# Designing a minibinder for a helical face of regX3

A methionine lay exposed on a helix of the target, the sensory transduction protein regX3 from a Lachnospiraceae bacterium, offering a greasy patch in a mostly polar, lysine-rich site. A 74-residue minibinder covered this site with its first two helices. All structures and effects described here came from computational prediction, not measurement, and real binding may differ.

Target sequence: MELISRVKALLRRTKDMVETPVLTSGSIEVDTEKRIVTVNGAVCELTFKEFELLKMLLINQGIVLSRNKIMDQVWGFDYEGESRTVDMHIKTLRQKLGEGGGAIKTVRNVGYVMGR

Starting binder: SYPEEKVMKDLQIFFEALLEDAAERGRASGRRASRAAYAREFRSYFYQYLSDNYPGYDDRRIRRIIQRFIERRQ

Co-folded model of the target and the binder:
């Protein structure tokens, strides 16, 4: 009882102290709570998966993410689709980000990384 | 401001990505399918894309949007 109560208090305090982050990379800005994306201050409308993909890339800036890891985290462990789905969403995401899309780098035969 | 027009724009961007990928995969084959033929060929990809990206849409709405998209390209 007491230990479980202390763990719950710690989790509540951690949650209360963590502000919902605004994630940035260059001209890209993401408000993760409001799900608003801007590029150079202009609103950028993304689909559900495009937003989740951008968020994952921003959280992991500088880390090369494999296609399988991206599929697992954005589409889910039990997703039966092909890694082509990841590649197609990167293409549409880059298109929608315009000049901001250059921050997403392809690592051939591995996956993708958000530049710093 | 009509939601389906936004969905149609998203689907168009996805379709262009699929066409680019198909061209890369089939360049050596000399394939010359029309864009209309590709739109019909990619029907299952459109379904999966809309299902993934618009989780509030039921099957009937997704299929109607795809049919409209394909018909506009015939």
């Amino acid at each position: 009882m007491e230990l479980i109560s202390r763990v719950k208090a710690l989790l509540r305090r951690t949650k209360d102290m963590v502000e919902t982050p605004v994630l940035t990379s260059g001209s890209i800005e993401v408000d993760t709570e409001k799900r608003i994306v801007t590029v150079n201050g202009a609103v950028c409308e993304l689909t559900f998966k495009e937003f989740e993909l951008l968020k994952m890339l921003l959280i992991n800036q500088g880390i090369v993410l494999s296609r399988n890891k991206i599929m697992d985290q954005v589409w889910g462990f039990d997703y039966e689709g092909e890694s082509r789905t990841v590649d197609m969403h990167i293409k549409t995401l880059r298109q929608k980000l315009g000049e901001g899309g250059g921050a997403i780098k392809t690592v051939r035969n591995v996956g993708y990384v958000m530049g710093r | 401001s009509y939601p389906e027009e936004k969905v149609m724009k998203d689907l168009q961007i996805f379709f262009e990505a699929l066409l680019e990928d198909a061209a890369e995969r089939g360049r050596a084959s000399g394939r010359r399918a029309s864009r209309a033929a590709y739109a019909r060929e990619f029907r299952s990809y459109f379904y999966q894309y809309l299902s993934d990206n618009y989780p509030g849409y039921d099957d009937r709405r997704i299929r109607r949007i795809i049919q409209r998209f394909i018909e506009r390209r015939q």

## Helix 1 and the rim of the site

When F14M was put into the starting binder, predicted affinity fell sharply. The binder's F14, on helix 1, had rested against target M88 and T92, and the mutant could not be placed reliably. Methionine is hydrophobic too, so the position probably needed the breadth and rigidity of a ring.

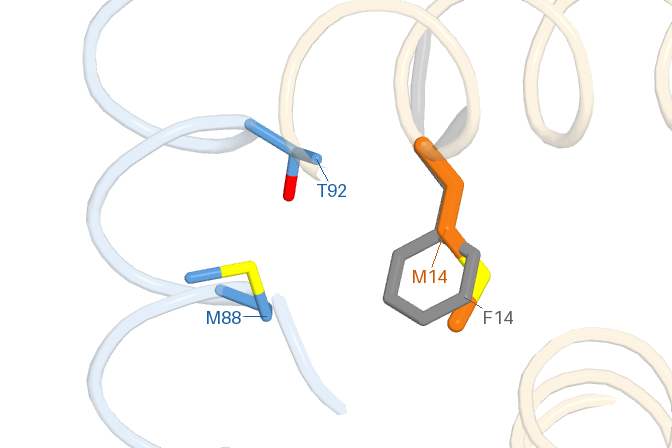
F14M laid onto the earlier pose, with the old side chain in gray, the new one in orange and target M88 and T92 in blue. The close-ups each come from a single predicted structure, whose polar contacts are dashed; the description keeps to bonds found in a majority of the models.

For predicted binding, the combination of L18I, E20D, R25I and Y45H was inconsequential, and it was not kept. The binder's I18 only grazed target M88, where leucine had packed, while D20 preserved the salt bridge to target K91. R25I removed a positive charge near target R84, but Y45H gave up a hydrogen bond to that arginine. Gains and losses may have cancelled, or each may have been small.

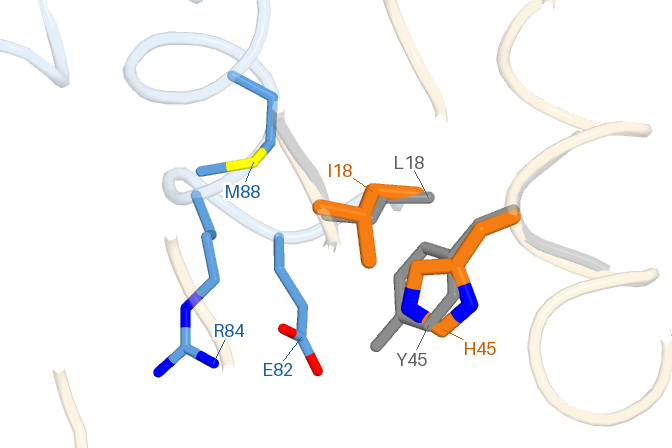
Y45H and L18I near target E82, R84 and M88.

Here is what K6H did to the binder: it left expected affinity about unchanged. Histidine still lay against target E45 but lost the lysine's salt bridge, while binder Q48 gained a hydrogen bond to target Y79. The bridge seemed dispensable or easily offset, and the starting binder remained the best design so far.

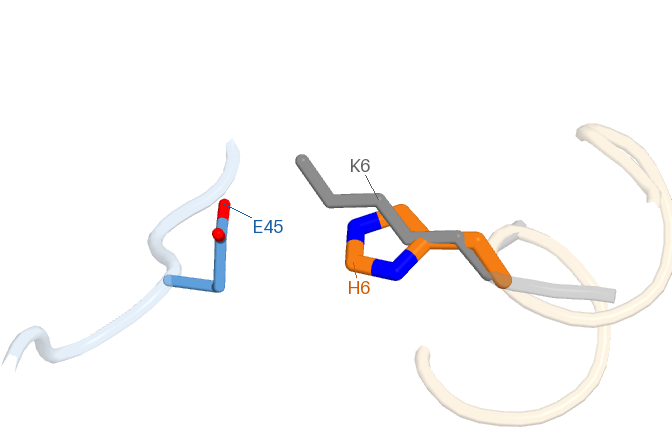
K6H beside target E45.

## The stretch from target M88 to T92

Computed against the best design so far, the mutant with A17H, E20K, E24Q and Y49G came out far worse for binding, with no dependable pose. Binder A17 had sat against target K91, E20 and E24 had formed salt bridges with it, and Y49 had leaned on target H89. Crowding and repulsion at the lysine were plausible causes, as was loss of the tyrosine ring, but they could not be separated.

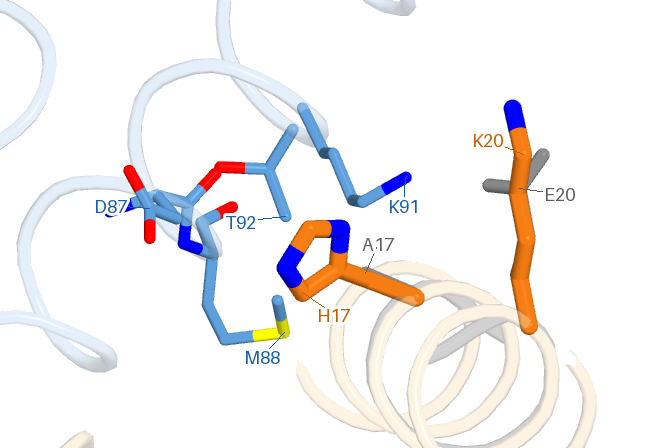
A17H and E20K laid onto the earlier pose, with target D87, M88, K91 and T92.

One would expect the F14Y mutant to bind more tightly than the best design so far, and this replacement was carried forward. Tyrosine packed against target M88 and T92 just as phenylalanine had. A ring tipped with a hydroxyl may have suited this partly polar surface, although no new hydrogen bond appeared at the position and the contacts did not explain the gain.

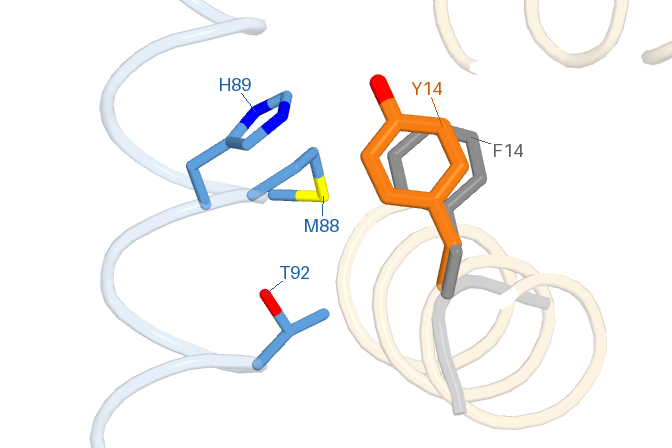
F14Y with target M88, H89 and T92.

When Y2F, Y14W, A17G and E20W went into this improved binder, modelled affinity dropped steeply and no reliable complex emerged. Binder Y2 had only brushed target L46, so the other changes were likelier causes. Tryptophan may have been too large for the space over target M88 and T92. Glycine removed the methyl group facing target K91 and tends to loosen helices, and E20W removed that lysine's acidic partner.

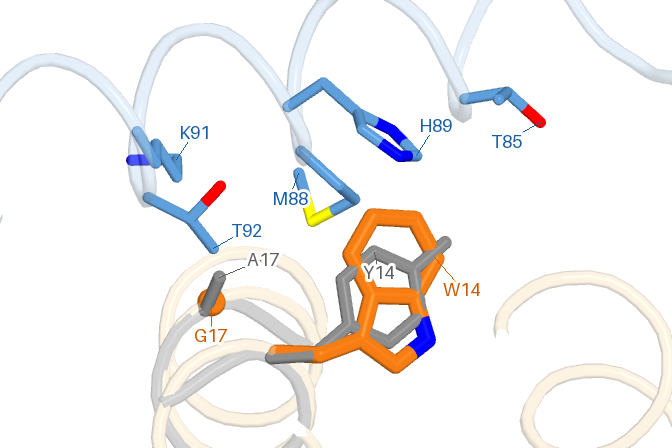
Y14W and A17G laid onto the earlier pose, with target T85, M88, H89, K91 and T92.

For predicted binding, Y49F was very harmful. The binder's Y49, on helix 2, had packed against target H89, and removing just its hydroxyl left the mutant without a convincing pose. That group may have suited the polar surroundings, but no hydrogen bond had been evident, so the size of the loss went unexplained.

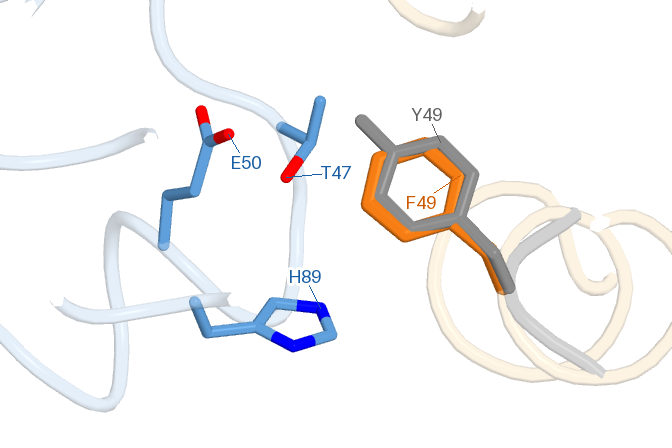
Y49F laid onto the earlier pose, near target T47, E50 and H89.

Here is what Y14F, A17S, D21K and E24L did together: they greatly lowered predicted affinity and left the placement uncertain. Y14F undid the earlier gain, A17S made a small contact with target K91 polar, and E24L altered a residue that by then hardly reached that lysine. D21K was a strong suspect, since it put a positive charge where aspartate had paired with target R84 and lain against M88.

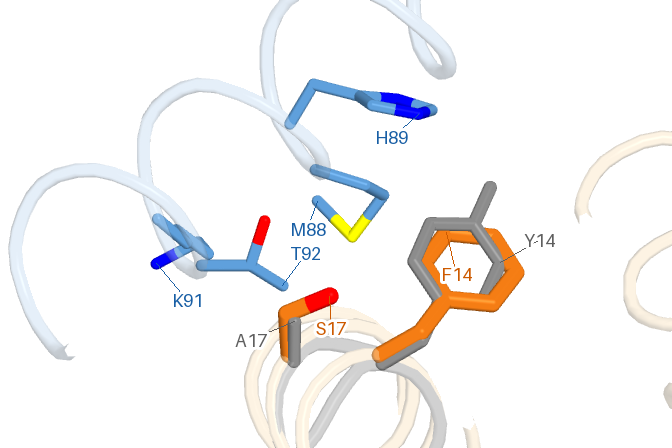
Y14F and A17S laid onto the earlier pose, with target M88, H89, K91 and T92.

Computed against the best design so far, Y49P was strongly negative for binding. The ring that had met target H89 was gone, and no trustworthy pose remained. Proline also lacks the backbone hydrogen-bond donor that a helix relies on, so it may have distorted helix 2.

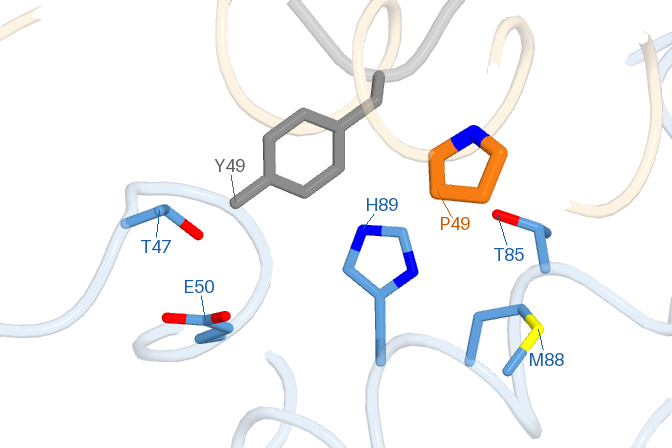
Y49P with target T47, E50, T85, M88 and H89.

## The charged edges of the interface

One would expect the mutant carrying D10E, D21N, E24Y and Y49L to bind far more weakly, and it found no settled position. D10E lengthened the acid that had touched target T47 and paired with K96, D21N neutralized the partner of target R84, and E24Y added bulk near target K91. Y49L removed the ring from target H89, which might have sufficed given the single replacements at that position.

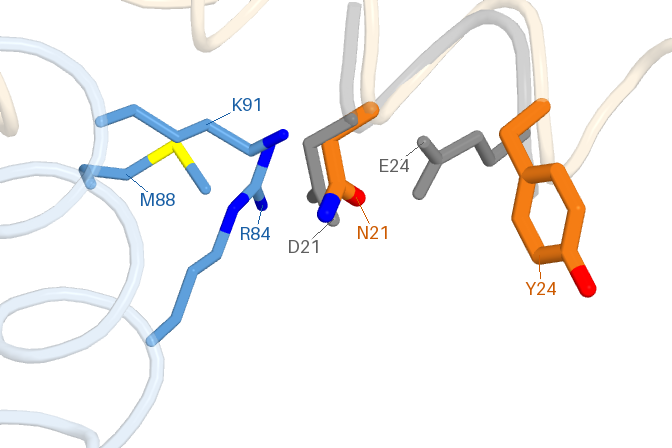
D21N and E24Y laid onto the earlier pose, with target R84, M88 and K91.

When D21E alone was put into the binder, predicted affinity fell. Glutamate kept both the salt bridge to target R84 and the contact with M88, but binder K6 lost its bridge to target E45, and binder I13 came away from target Q95. Fitting the extra methylene may have nudged helix 1, which suggested that length mattered here even with the charge conserved.

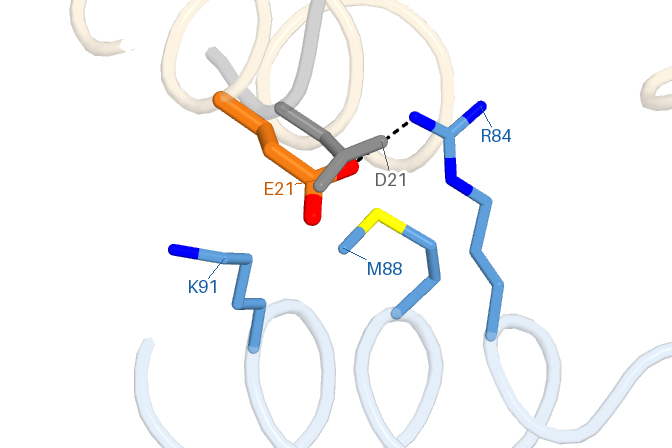
D21E beside target R84, M88 and K91.

For modelled binding, Y2P made little difference and was not adopted. The binder's Y2 had made only glancing contact with target L46, and proline made no lasting contact. The salt bridge from binder K6 to target E45 disappeared as well, another sign that it contributed little.

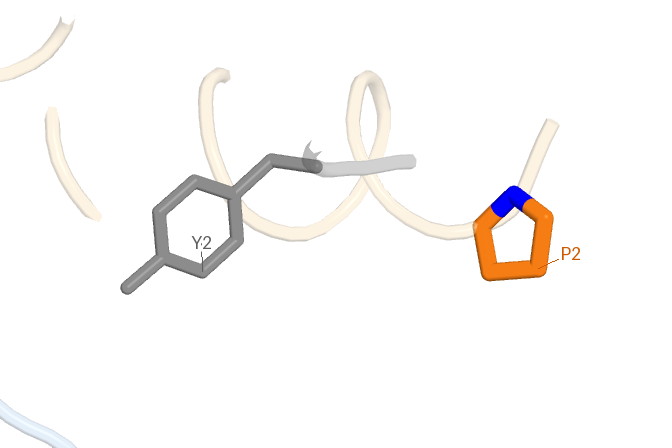
Y2P, with the old binder laid onto the new pose and no target residue near enough to draw.

Here is what K6G, D10E, E24K and D52G did: they cut expected affinity severely, leaving no well-defined complex. Binder D52 had lain against target K49 and hydrogen-bonded to W75, which a glycine has no side chain to do. K6G likewise stripped away the partner of target E45, D10E lengthened the partner of target K96, and E24K brought a like charge toward target K91. No single replacement could be blamed.

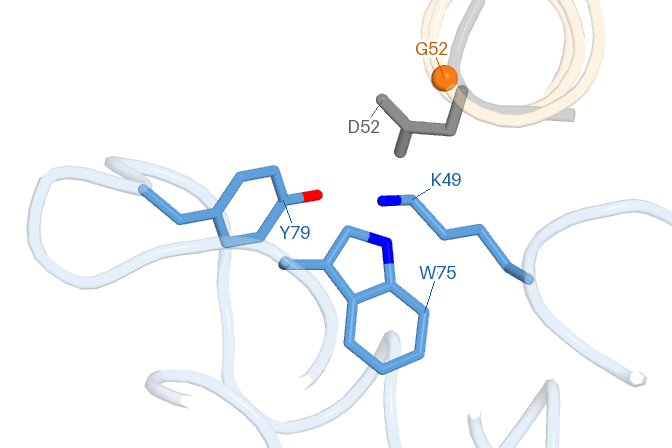
D52G laid onto the earlier pose, with target K49, W75 and Y79.

## The patch by target Q95 and the helix 2 contacts

Computed against the best design so far, I13H was a large setback for binding. The binder's I13 had nestled among target T92, Q95 and K96, and the mutant could not be positioned with confidence. Those target residues have polar tips but also expose carbon, which probably suited an aliphatic side chain better than a polar ring.

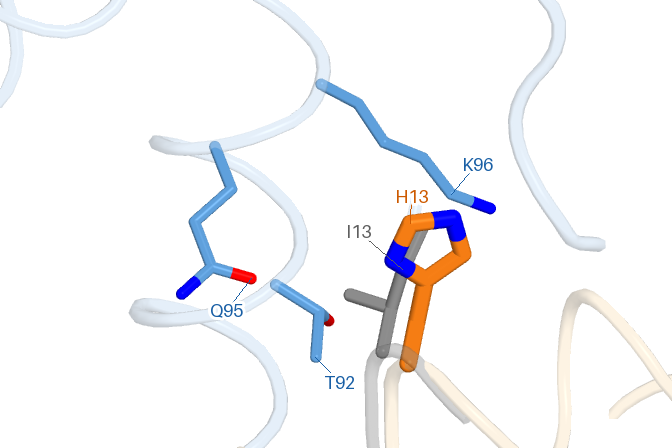
I13H among target T92, Q95 and K96.

One would expect the mutant with Y45E, Y49F, R60A and R63N to bind much more weakly than the best design so far. It took a different pose, in which binder F49 lay against target F48 instead of H89. Binder Y45 had hydrogen-bonded to target E82 and R84, whereas the new glutamate held no stable contact. Binder positions 60 and 63, on helix 3, were off the interface before and after. Y49F, damaging on its own, was the likeliest cause.

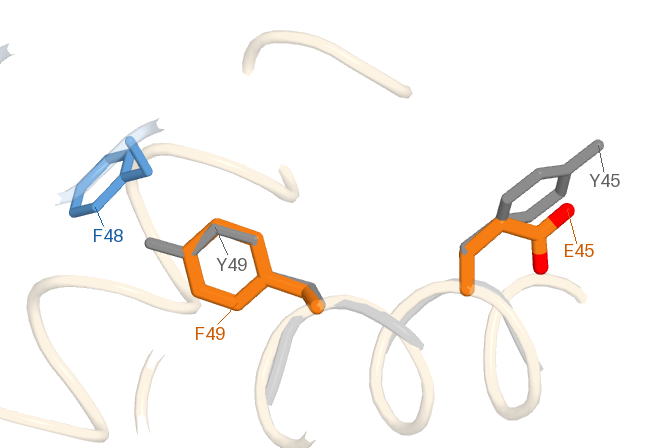
Y49F and Y45E with target F48, the old binder laid onto the new pose.

When I13L, Y45E, R63N and R68K were put into the binder, predicted affinity rose, and all four were carried forward. Binder L13 kept the contacts with target T92, Q95 and K96. The binder's new E45 traded the tyrosine's hydrogen bonds for a salt bridge with target R84, despite sitting near the like charge of target E82. Binder A17 also gained contact with target M88, while N63 and K68 on helix 3 stayed out of the interface. The salt bridge or a better-fitting leucine could have explained the gain, but neither replacement was tested alone.

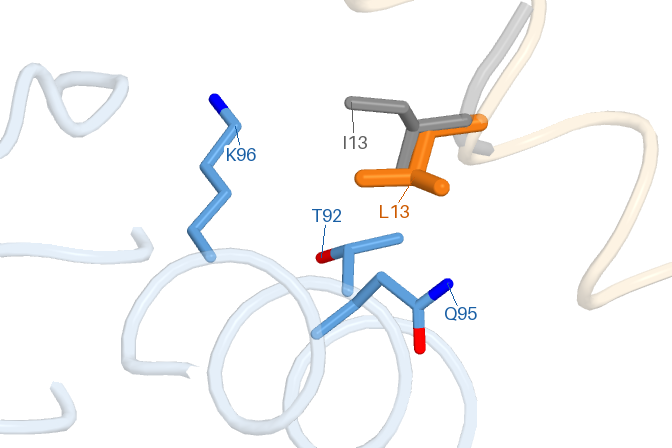
I13L among target T92, Q95 and K96.

For predicted binding, the set of L13A, Y14N, E24K and Y49W was very damaging, and no credible pose was found. Alanine shrank the side chain facing target T92, Q95 and K96, and asparagine removed a ring that now lay against target M88 and H89. Tryptophan added bulk by that histidine, and lysine added positive charge near target K91. Lost packing probably contributed, though the effects were entangled.

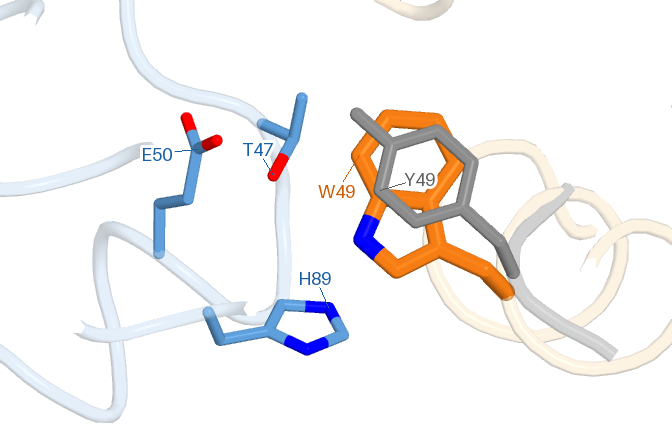
Y49W laid onto the earlier pose, near target T47, E50 and H89.

Here is what K6L, L13K, L18A and E20K did: they lowered computed affinity by a wide margin and left the docking unresolved. K6L removed the charge paired with target E45, and L18A trimmed a side chain that had covered target M88. The new lysines at binder positions 13 and 20 would have faced target K96 and K91, so repulsion probably added to the loss of hydrophobic contact.

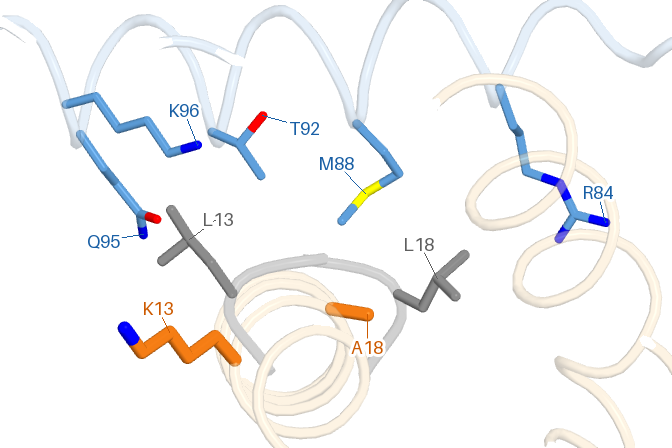
L13K and L18A with target R84, M88, T92, Q95 and K96.

## The whole interface

The best design overall carried F14Y together with I13L, Y45E, R63N and R68K. It was predicted to bind better than the starting binder, with a confidently modelled interface.

Final binder: SYPEEKVMKDLQLYFEALLEDAAERGRASGRRASRAAYAREFRSEFYQYLSDNYPGYDDRRINRIIQKFIERRQ

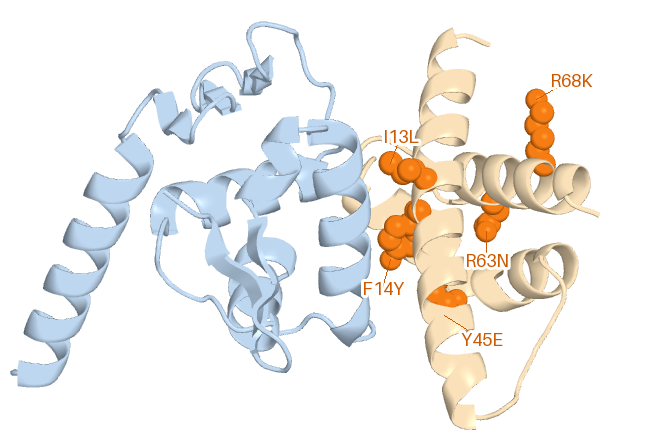
The final complex, with the target in pale blue, the binder in pale orange and the side chains that differ from the start as orange spheres.

The predictions favored a nonpolar strip on binder helix 1. It had leucine or isoleucine at 13 against target T92, Q95 and K96, and an aromatic ring at 14, preferably tyrosine, over target M88, with binder A17 and L18 alongside. On helix 2 they favored tyrosine at 49 against target H89, where even phenylalanine was a poor substitute. Binder D52 hydrogen-bonded to target W75 and Y79, and binder N53 to target T47, H89 and the K49 backbone, although the former was never changed alone and the latter never changed at all.

Around this core, the favored designs met the target's positive charges with acids: binder D10 for target K96, binder E20 for target K91, and binder D21 and E45 for target R84. Aspartate did better than glutamate at binder position 21, whereas positions 2 and 6 tolerated the single replacements tried. The predictions argued against histidine at 13, methionine at 14 and any tested departure from tyrosine at 49. On the weaker evidence of combined replacements, they also argued against lysines facing the target's basic rim and glycines at the contact positions of either helix.